# Refining a minibinder against an NtrC family response regulator

The surface this binder covers is a helix carrying hydrophobic side chains among acidic ones, together with the loops beside it. It belongs to a DNA-binding NtrC family response regulator from Alphaproteobacteria, and the sequence here may represent just one domain.

Target: MVDAPLHGCRVLVIEDEFLLADELADALRDAGAMVLGPVGTVQHAIDLIRAEARIDCAVVDVNLGGEMVFPAAELLQTRGIPFFFTTGYDASALPPSFRTVLRCEKPVDLRRLQQAISAMHSDRPEGGTVMRVPTPNR

Starting minibinder, 86 residues: PPRTLEELEAALERIAEKFRRFPGRDNSPYELYFPAFREALEEAGGDVEEAGRLFLAKVDRQPGVSPEVRRRVERFIEFVERLLLQ

This is the structural model for those sequences.
């Protein structure tokens, strides 16, 4: 590996599909990250978020097998952990409280994902800052 | 030296155990793929790439397999081959 752009970064992966979760974890580890999880249910995500003293950012699938991830995402927001959603289609279905959260459409471009995580990690003068997107109208 | 059939079956079982412990929700289709791939691996005498071809050929002979199911099987084969051939 010529570069480890996520070295020292503890990244939580919330994704319910085993193959994709394993592939994301491998790609993040190859970039130098420590992967927390992956976990694929809302309850396991909540348990992990509560148990881990330090989570630098999270990659979060919106739909976990028919159950929406929002309770876990709310906990991430409460803890000030930056995160972004991965989604399989139209993200306009997100509740208003998550409208400013960065979204990456599936299939996930892993290089763009690594770049987004690296930007959140290196630009954080204070831990837990949520990544900003353009201010929503409402 | 080349991995024996027994070593490959043990590696496949370790992957299957990782899958069974994975806390996810929509992974039930893979419960059937692991034993089917194990059968193909035995038929191929431990040739992992041939096992993948045999498994996919069996899927292609089944009537009514949707393109989505076929793509899921292809992704599964690629995934297992990557891990077994490392």
């Amino acid at each position: 590996m010529v570069d480890a752009p996520l070295h020292g970064c503890r990244v939580l992966v919330i994704e319910d599909e085993f193959l994709l979760a394993d592939e994301l974890a491998d790609a993040l580890r190859d970039a130098g990250a420590m992967v927390l999880g992956p976990v694929g249910t809302v309850q396991h995500a909540i348990d992990l978020i509560r148990a881990e003293a330090r989570i630098d950012c999270a990659v979060v699938d919106v739909n976990l097998g028919g159950e929406m991830v929002f309770p876990a995402a709310e906990l991430l927001q409460t803890r000030g952990i930056p995160f972004f959603f991965t989604t399989g289609y139209d993200a306009s279905a997100l509740p208003p409280s998550f409208r400013t959260v960065l979204r990456c459409e599936k299939p996930v471009d892993l290089r763009r994902l690594q770049q987004a995580i690296s930007a959140m990690h290196s630009d954080r003068p204070e831990g837990g800052t949520v990544m900003r997107v353009p201010t929503p109208n409402r | 030296p080349p991995r024996t059939l027994e070593e490959l079956e043990a590696a496949l079982e370790r992957i299957a155990e990782k899958f069974r412990r994975f806390p996810g929700r929509d992974n039930s289709p893979y419960e059937l793929y692991f034993p089917a791939f194990r059968e193909a691996l035995e038929e191929a005498g431990g040739d992992v790439e041939e096992a993948g071809r045999l498994f996919l050929a069996k899927v292609d002979r089944q009537p009514g397999v949707s393109p989505e199911v076929r793509r899921r099987v292809e992704r599964f084969i690629e995934f297992v081959e990557r891990l077994l051939l490392q």

All structures and outcomes described here come from computation, not measurement.

At the start, the binder's first and fourth helices meet target Phe18, Leu19 and Asp22, while a binder loop reaches across target Asp16, Glu17 and Pro38 through Thr41. Each candidate makes replacements in the best binder so far, called the reference.

Candidate 1. Relative to the reference, Lys18→Met + Gly24→His greatly weakens the predicted association. Binder Lys18, in the first helix, rests against target Phe18 and forms a salt bridge with Asp22, which neutral methionine cannot do. Histidine adds bulk where the binder loop skims target Asp16, Gly40 and Thr41. Either could hurt, but the variant has no reliable modelled placement to show which. The starting design stays.

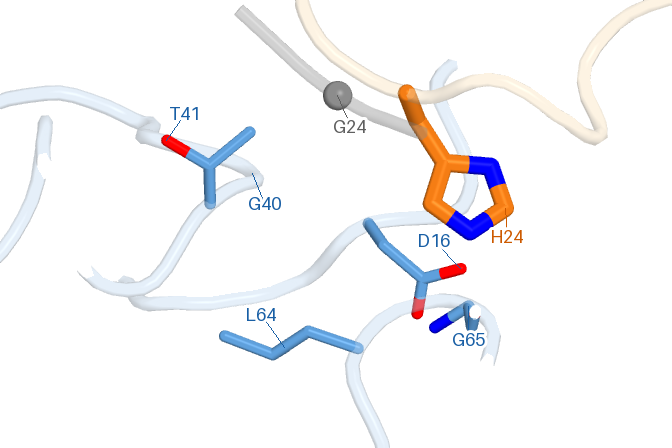
Gly24→His near target Asp16, Gly40 and Thr41, with the old residue in gray, the new one in orange and the target's residues in blue. Dashes in these pictures mark polar contacts in a single prediction; the text follows the consensus of the predictions, so the two can differ.

Candidate 2. Judged against the reference, the Lys18→Leu + Asp26→Tyr variant's predicted hold is much looser. Binder Asp26 is a loop residue with no lasting target contact, whereas leucine again removes the charge facing target Asp22. The new contacts are uncertain, but the repetition suggests that this charge matters. Both replacements are dropped.

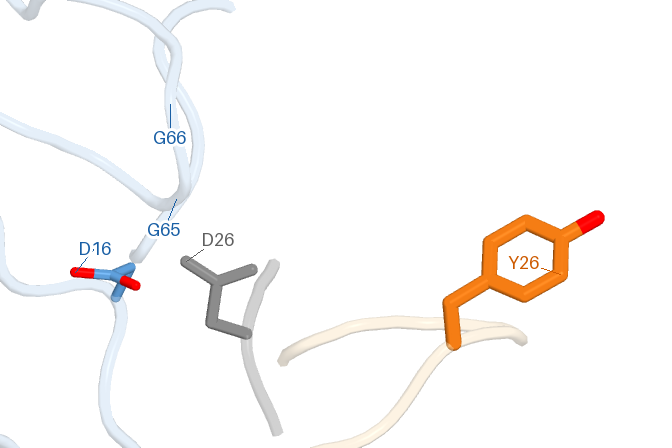
Asp26→Tyr overlaid on the reference pose, near target Asp16, Gly65 and Gly66.

Candidate 3. For Tyr30→Arg + Phe76→Ser, the computed binding verdict is much worse. The binder's loop residue Tyr30 hydrogen-bonds to target Glu17, and both it and fourth-helix Phe76 lean on target Leu19. Trading these rings for polar side chains probably uncovers that leucine, though no dependable complex emerges. The reference stands.

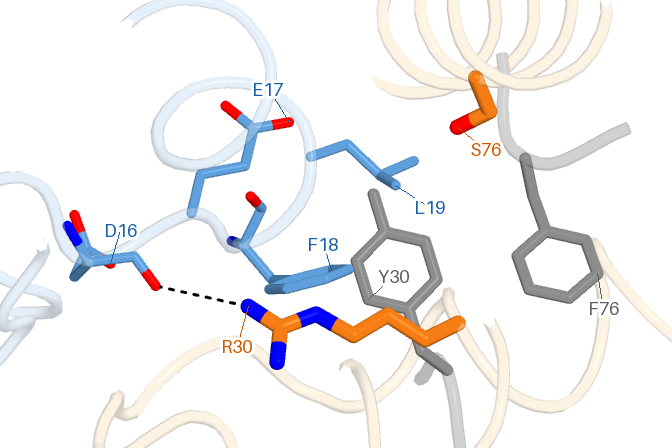
Tyr30→Arg + Phe76→Ser beside target Glu17, Phe18 and Leu19.

Candidate 4. Compared with the reference, Pro23→Ser + Asn27→Tyr sharply weakens the modelled association. Binder Pro23 nestles against target Val39 and His44, with a backbone hydrogen bond to Gly40. Binder Asn27 bonds to the backbone of target Asp16 and Phe18. Serine may slacken the loop, and tyrosine may not fit the asparagine's space. The variant cannot be placed with confidence and is discarded.

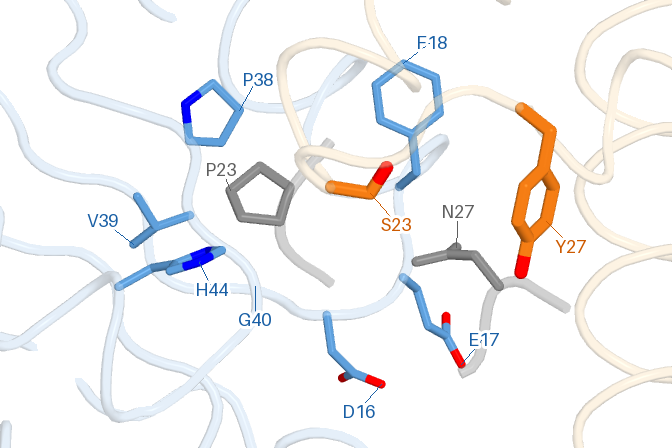
Pro23→Ser + Asn27→Tyr with target Asp16, Phe18, Val39, Gly40 and His44.

Candidate 5. Against the reference, the Phe19→Val + Gly24→Ser + Tyr30→Phe variant's expected grip is looser. Valine offers less surface where the binder's first-helix Phe19 meets target Phe18, and serine restricts a flexible loop position. Phenylalanine lacks the hydroxyl that binder Tyr30 can offer target Glu17. With the bound arrangement unresolved, these remain possible causes, and no replacement is kept.

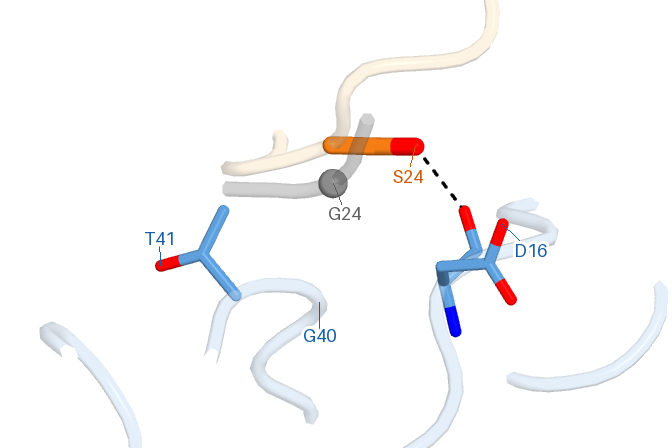
Gly24→Ser next to target Asp16, Gly40 and Thr41.

Candidate 6. With Asp26→Leu + Phe79→Leu in the binder, predicted binding worsens greatly. Binder Phe79, in the fourth helix, lies across target Phe18, Leu19 and Asp22. Leucine may cover less of this patch while offering nothing to its charges. The loop replacement could also contribute, and there is no trustworthy pose to consult. The reference is unchanged.

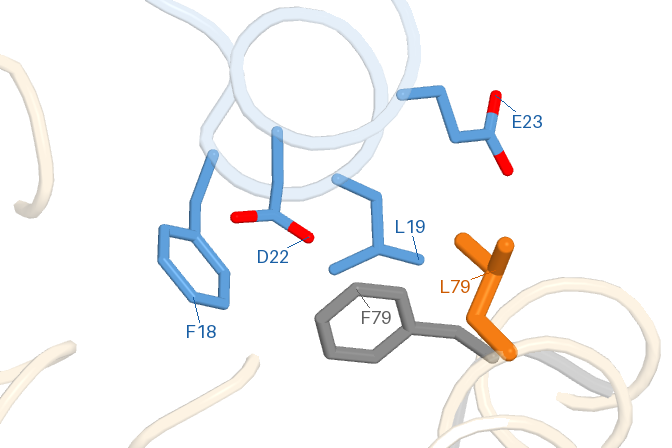
Phe79→Leu superimposed on the reference pose, with target Phe18, Leu19, Asp22 and Glu23.

Candidate 7. Relative to the reference, Ala11→Arg + Phe22→Lys severely weakens the computed association. Binder Ala11 lies outside the interface in the first helix, but loop residue Phe22 fits among target Asp16, Glu17, Phe18, Ala21, Pro38 and Val39. Losing that ring for a flexible, charged chain seems the likelier cause, although the new geometry is unclear. Neither replacement stays.

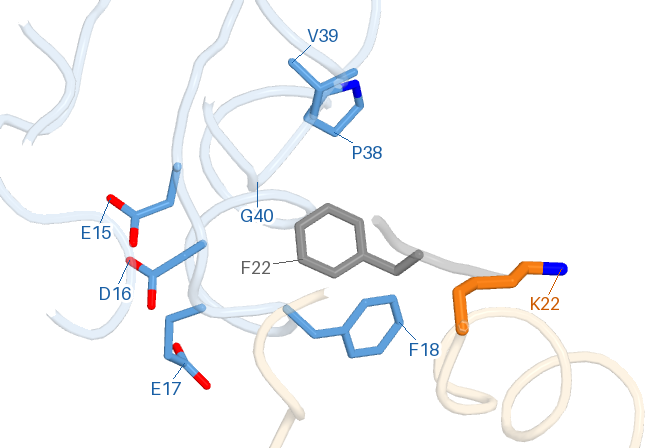
Phe22→Lys laid over the reference pose, among target Asp16, Phe18, Pro38 and Val39.

Candidate 8. Judged against the reference, the Asn27→Ile + Arg75→Tyr variant's modelled hold is far looser. Isoleucine cannot reproduce asparagine's side-chain hydrogen bonds to the target backbone. Binder Arg75, in the fourth helix, only grazes target Leu19, but its charge may suit the acidic surroundings. No convincing docking results, and the pair is set aside.

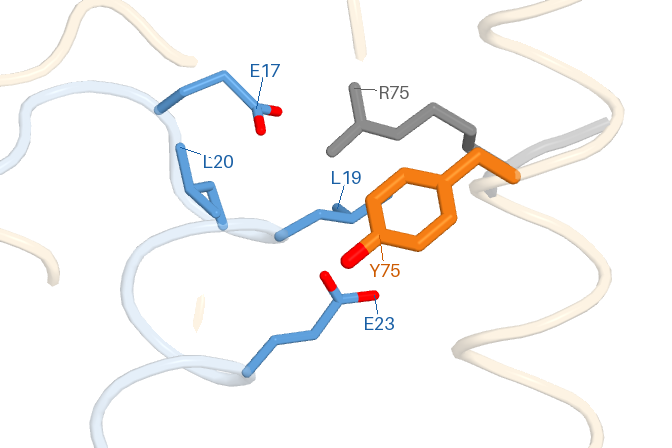
Arg75→Tyr overlaid on the reference pose, near target Glu17, Leu19, Leu20 and Glu23.

Candidate 9. The predicted binding verdict on Gly24→Gln + Asn27→Met + Arg75→Phe is much worse. The binder again gives up the amide of Asn27 and the charge of Arg75, this time with added bulk in the loop. Lost polar interactions would fit both this result and the previous one, though the pose is again uncertain. The starting design remains the reference.

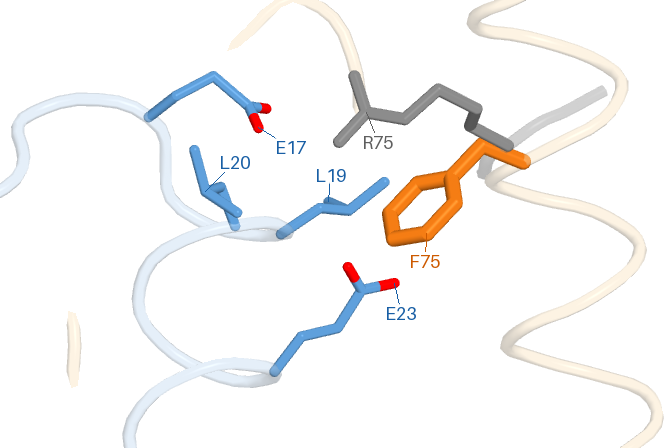
Arg75→Phe superimposed on the reference pose, beside target Glu17, Leu19, Leu20 and Glu23.

Candidate 10. Compared with the reference, Ile15→Phe + Phe79→Arg greatly strengthens the predicted association. In the binder's first helix, Ile15 hardly reaches target Phe18, whereas phenylalanine presses against target Phe18, Leu19 and Asp22, the very residues binder Phe79 covered. The new Arg79 still contacts target Leu19, extends to Glu23, and forms salt bridges with Asp22 and Asp26. Binder Tyr30 also gains contact with target Phe18. Plausibly, one position takes over the aromatic packing while the other engages the acidic edge, but neither can be credited alone. This becomes the reference.

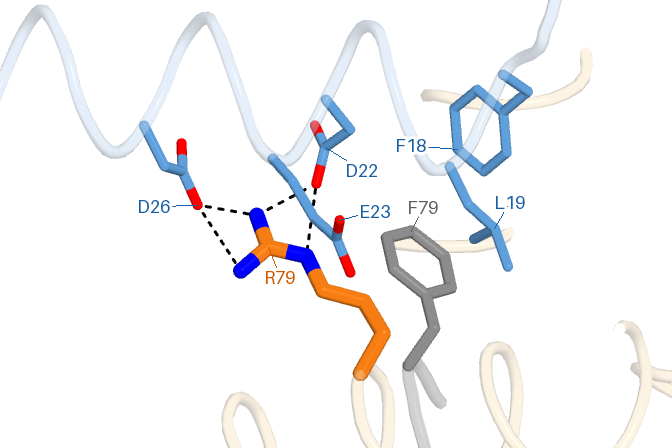
Phe79→Arg with target Phe18, Leu19, Asp22, Glu23 and Asp26.

Candidate 11. Against the new reference, the Phe15→Ile + Pro23→Tyr variant's computed hold is much looser. The reversion removes the binder ring lying over target Phe18, Leu19 and Asp22. Tyrosine meanwhile replaces the compact proline beside target Val39 and His44. Either could explain the loss, and no reliable placement is available. Both are rejected.

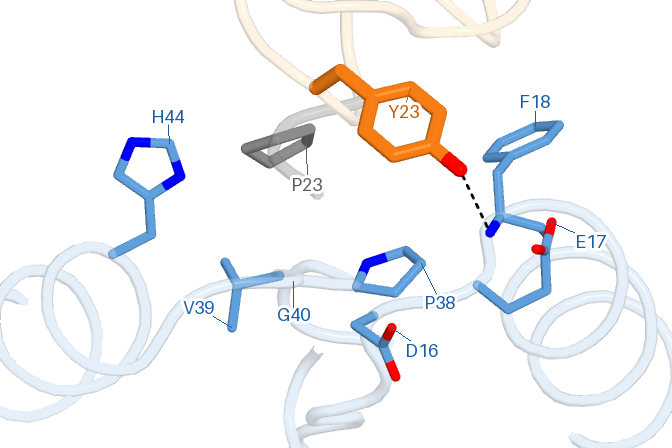
Pro23→Tyr near target Pro38, Val39, Gly40 and His44.

Candidate 12. With Phe22→Tyr + Phe76→Val in the binder, expected binding worsens. Binder Tyr22 adds a hydrogen bond to the backbone of target Glu15 but loses contact with Glu17 and Val39. Binder Val76 sits against target Leu19, which Phe76 only brushes in the reference. Elsewhere, binder Arg25 gains a backbone bond to target Asp16, while binder Tyr30 lets go of target Glu17 and Phe18. The loop appears to rearrange at a cost that the new bonds do not repay, and the reference stays.

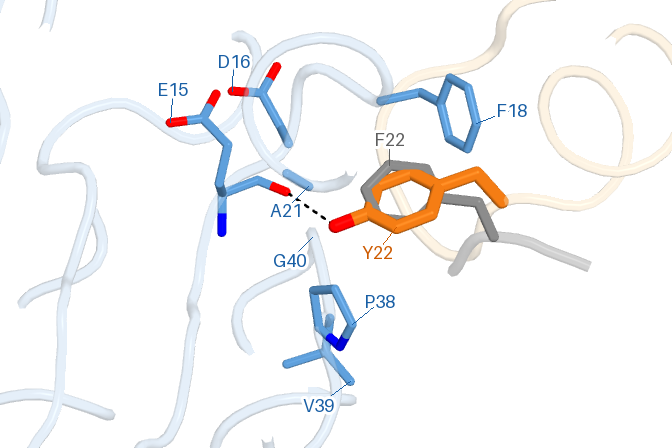
Phe22→Tyr among target Glu15, Asp16, Phe18, Ala21 and Pro38.

Candidate 13. Relative to the reference, Lys18→Arg + Phe19→Tyr strengthens the modelled association. Binder Arg18 preserves the salt bridge to target Asp22 and adds contact with Phe18, which the lysine lacks in this reference. Binder Tyr19 keeps a ring against that same target phenylalanine. In the loop, binder Ser28 gains hydrogen bonds to target Glu17 and the Phe18 backbone. Keeping charge and aromatic character while adjusting shape may seat the binder more snugly. Both replacements carry forward.

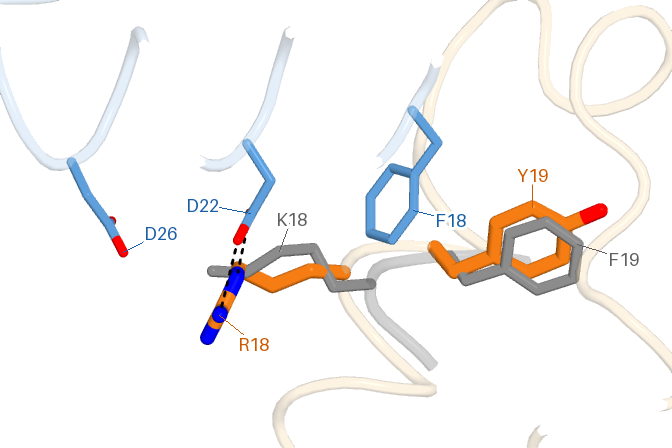
Lys18→Arg + Phe19→Tyr beside target Phe18, Asp22 and Asp26.

Candidate 14. Judged against the reference, the Tyr19→Glu + Pro23→Ile variant's predicted grip is far looser. Binder Glu19 still touches target Phe18, but brings negative charge toward an acidic surface. Binder Ile23 retains the backbone bond to target Gly40 and contact with His44, yet loses Val39. Binder Phe22 also parts from target Val39, and binder Ser28 from target Glu17, suggesting a less well seated loop. Neither replacement is kept.

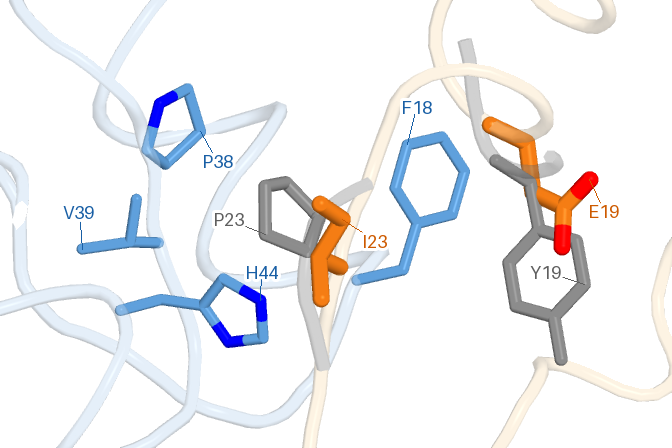
Tyr19→Glu + Pro23→Ile with target Phe18, Pro38, Val39 and His44.

Candidate 15. For Ala11→Lys + Asp26→Glu + Ser28→Asn, the computed binding verdict is an improvement. Where binder Ser28 bonds to target Glu17 and the Phe18 backbone, asparagine's longer amide engages the backbone of both Asp16 and Phe18. Binder Glu26 just reaches target Thr41, and binder Lys11 makes no persistent contact, though its charge could help at a distance. Asparagine offers the most visible explanation, but it is not tested alone. All three join the reference.

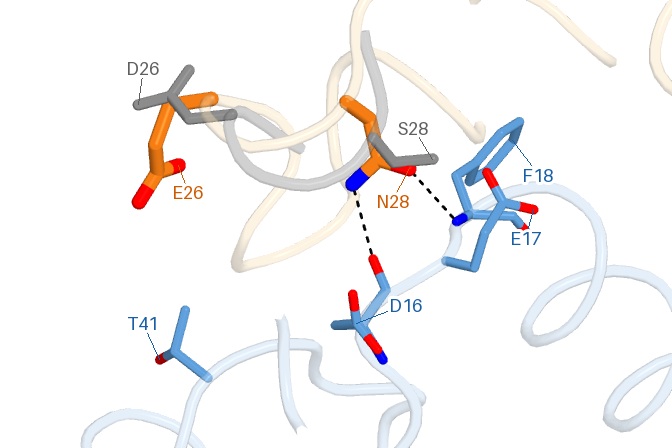
Ser28→Asn + Asp26→Glu near target Asp16, Glu17, Phe18 and Thr41.

Candidate 16. Compared with the reference, Tyr19→Gln + Arg72→Lys greatly weakens the predicted association. Binder Gln19 still meets target Phe18, while fourth-helix Lys72 loses the arginine's faint contact with target Leu19. Binder Asn28 loses its hydrogen bonds and packing, although binder Arg25 gains a salt bridge to target Glu67. As in candidate 14, removing the ring at binder position 19 accompanies losses at position 28, hinting that it supports the loop. The pair is discarded.

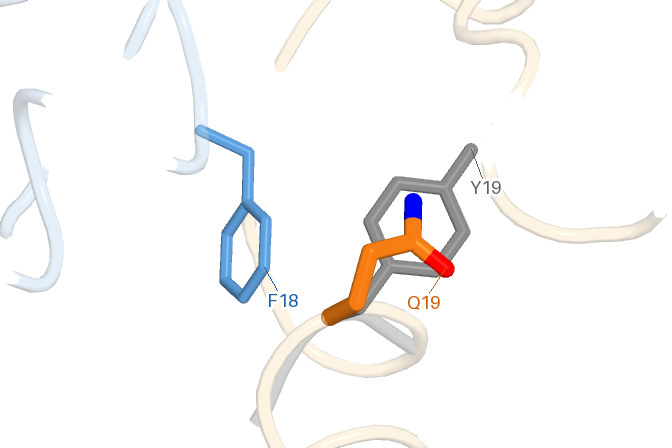
Tyr19→Gln beside target Phe18.

The best design overall is candidate 15, which is predicted to bind far better than the start. It carries Ala11→Lys + Ile15→Phe + Lys18→Arg + Phe19→Tyr + Asp26→Glu + Ser28→Asn + Phe79→Arg.

Final sequence: PPRTLEELEAKLERFAERYRRFPGRENNPYELYFPAFREALEEAGGDVEEAGRLFLAKVDRQPGVSPEVRRRVERFIERVERLLLQ

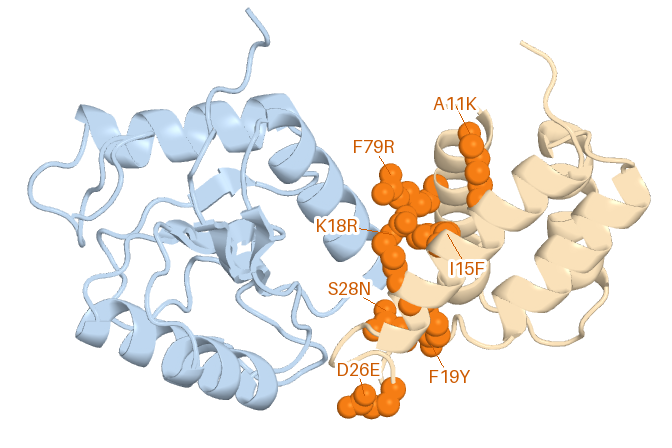
The whole final complex, with the target in pale blue, the binder in pale orange and side chains that differ from the start as orange spheres.

Against this target, the predictions favor aromatic cover for the hydrophobic center and positive charge along the acidic edge. Binder Phe15, Tyr19, Phe22 and Tyr30 surround target Phe18, while binder Tyr30, Phe76 and Arg79 cover target Leu19. Arginines supply the salt bridges: binder Arg18 to target Asp22, binder Arg79 to target Asp22 and Asp26, and binder Arg82 to target Glu23.

In the binder loop, they favor Phe22 tucked against target Ala21, Pro38 and Val39, and Pro23 bonded backbone to backbone with target Gly40. They also favor an amide at binder position 28 for the target backbone, and tyrosine at 30 for target Glu17.

Because replacements always come in groups, the warnings are inferences. The predictions argue against neutralizing binder position 18, removing the rings at 19, 22 or 30, replacing Pro23, or putting bulky hydrophobic residues at 27. Even an added hydrogen bond may not pay off if the surrounding packing suffers.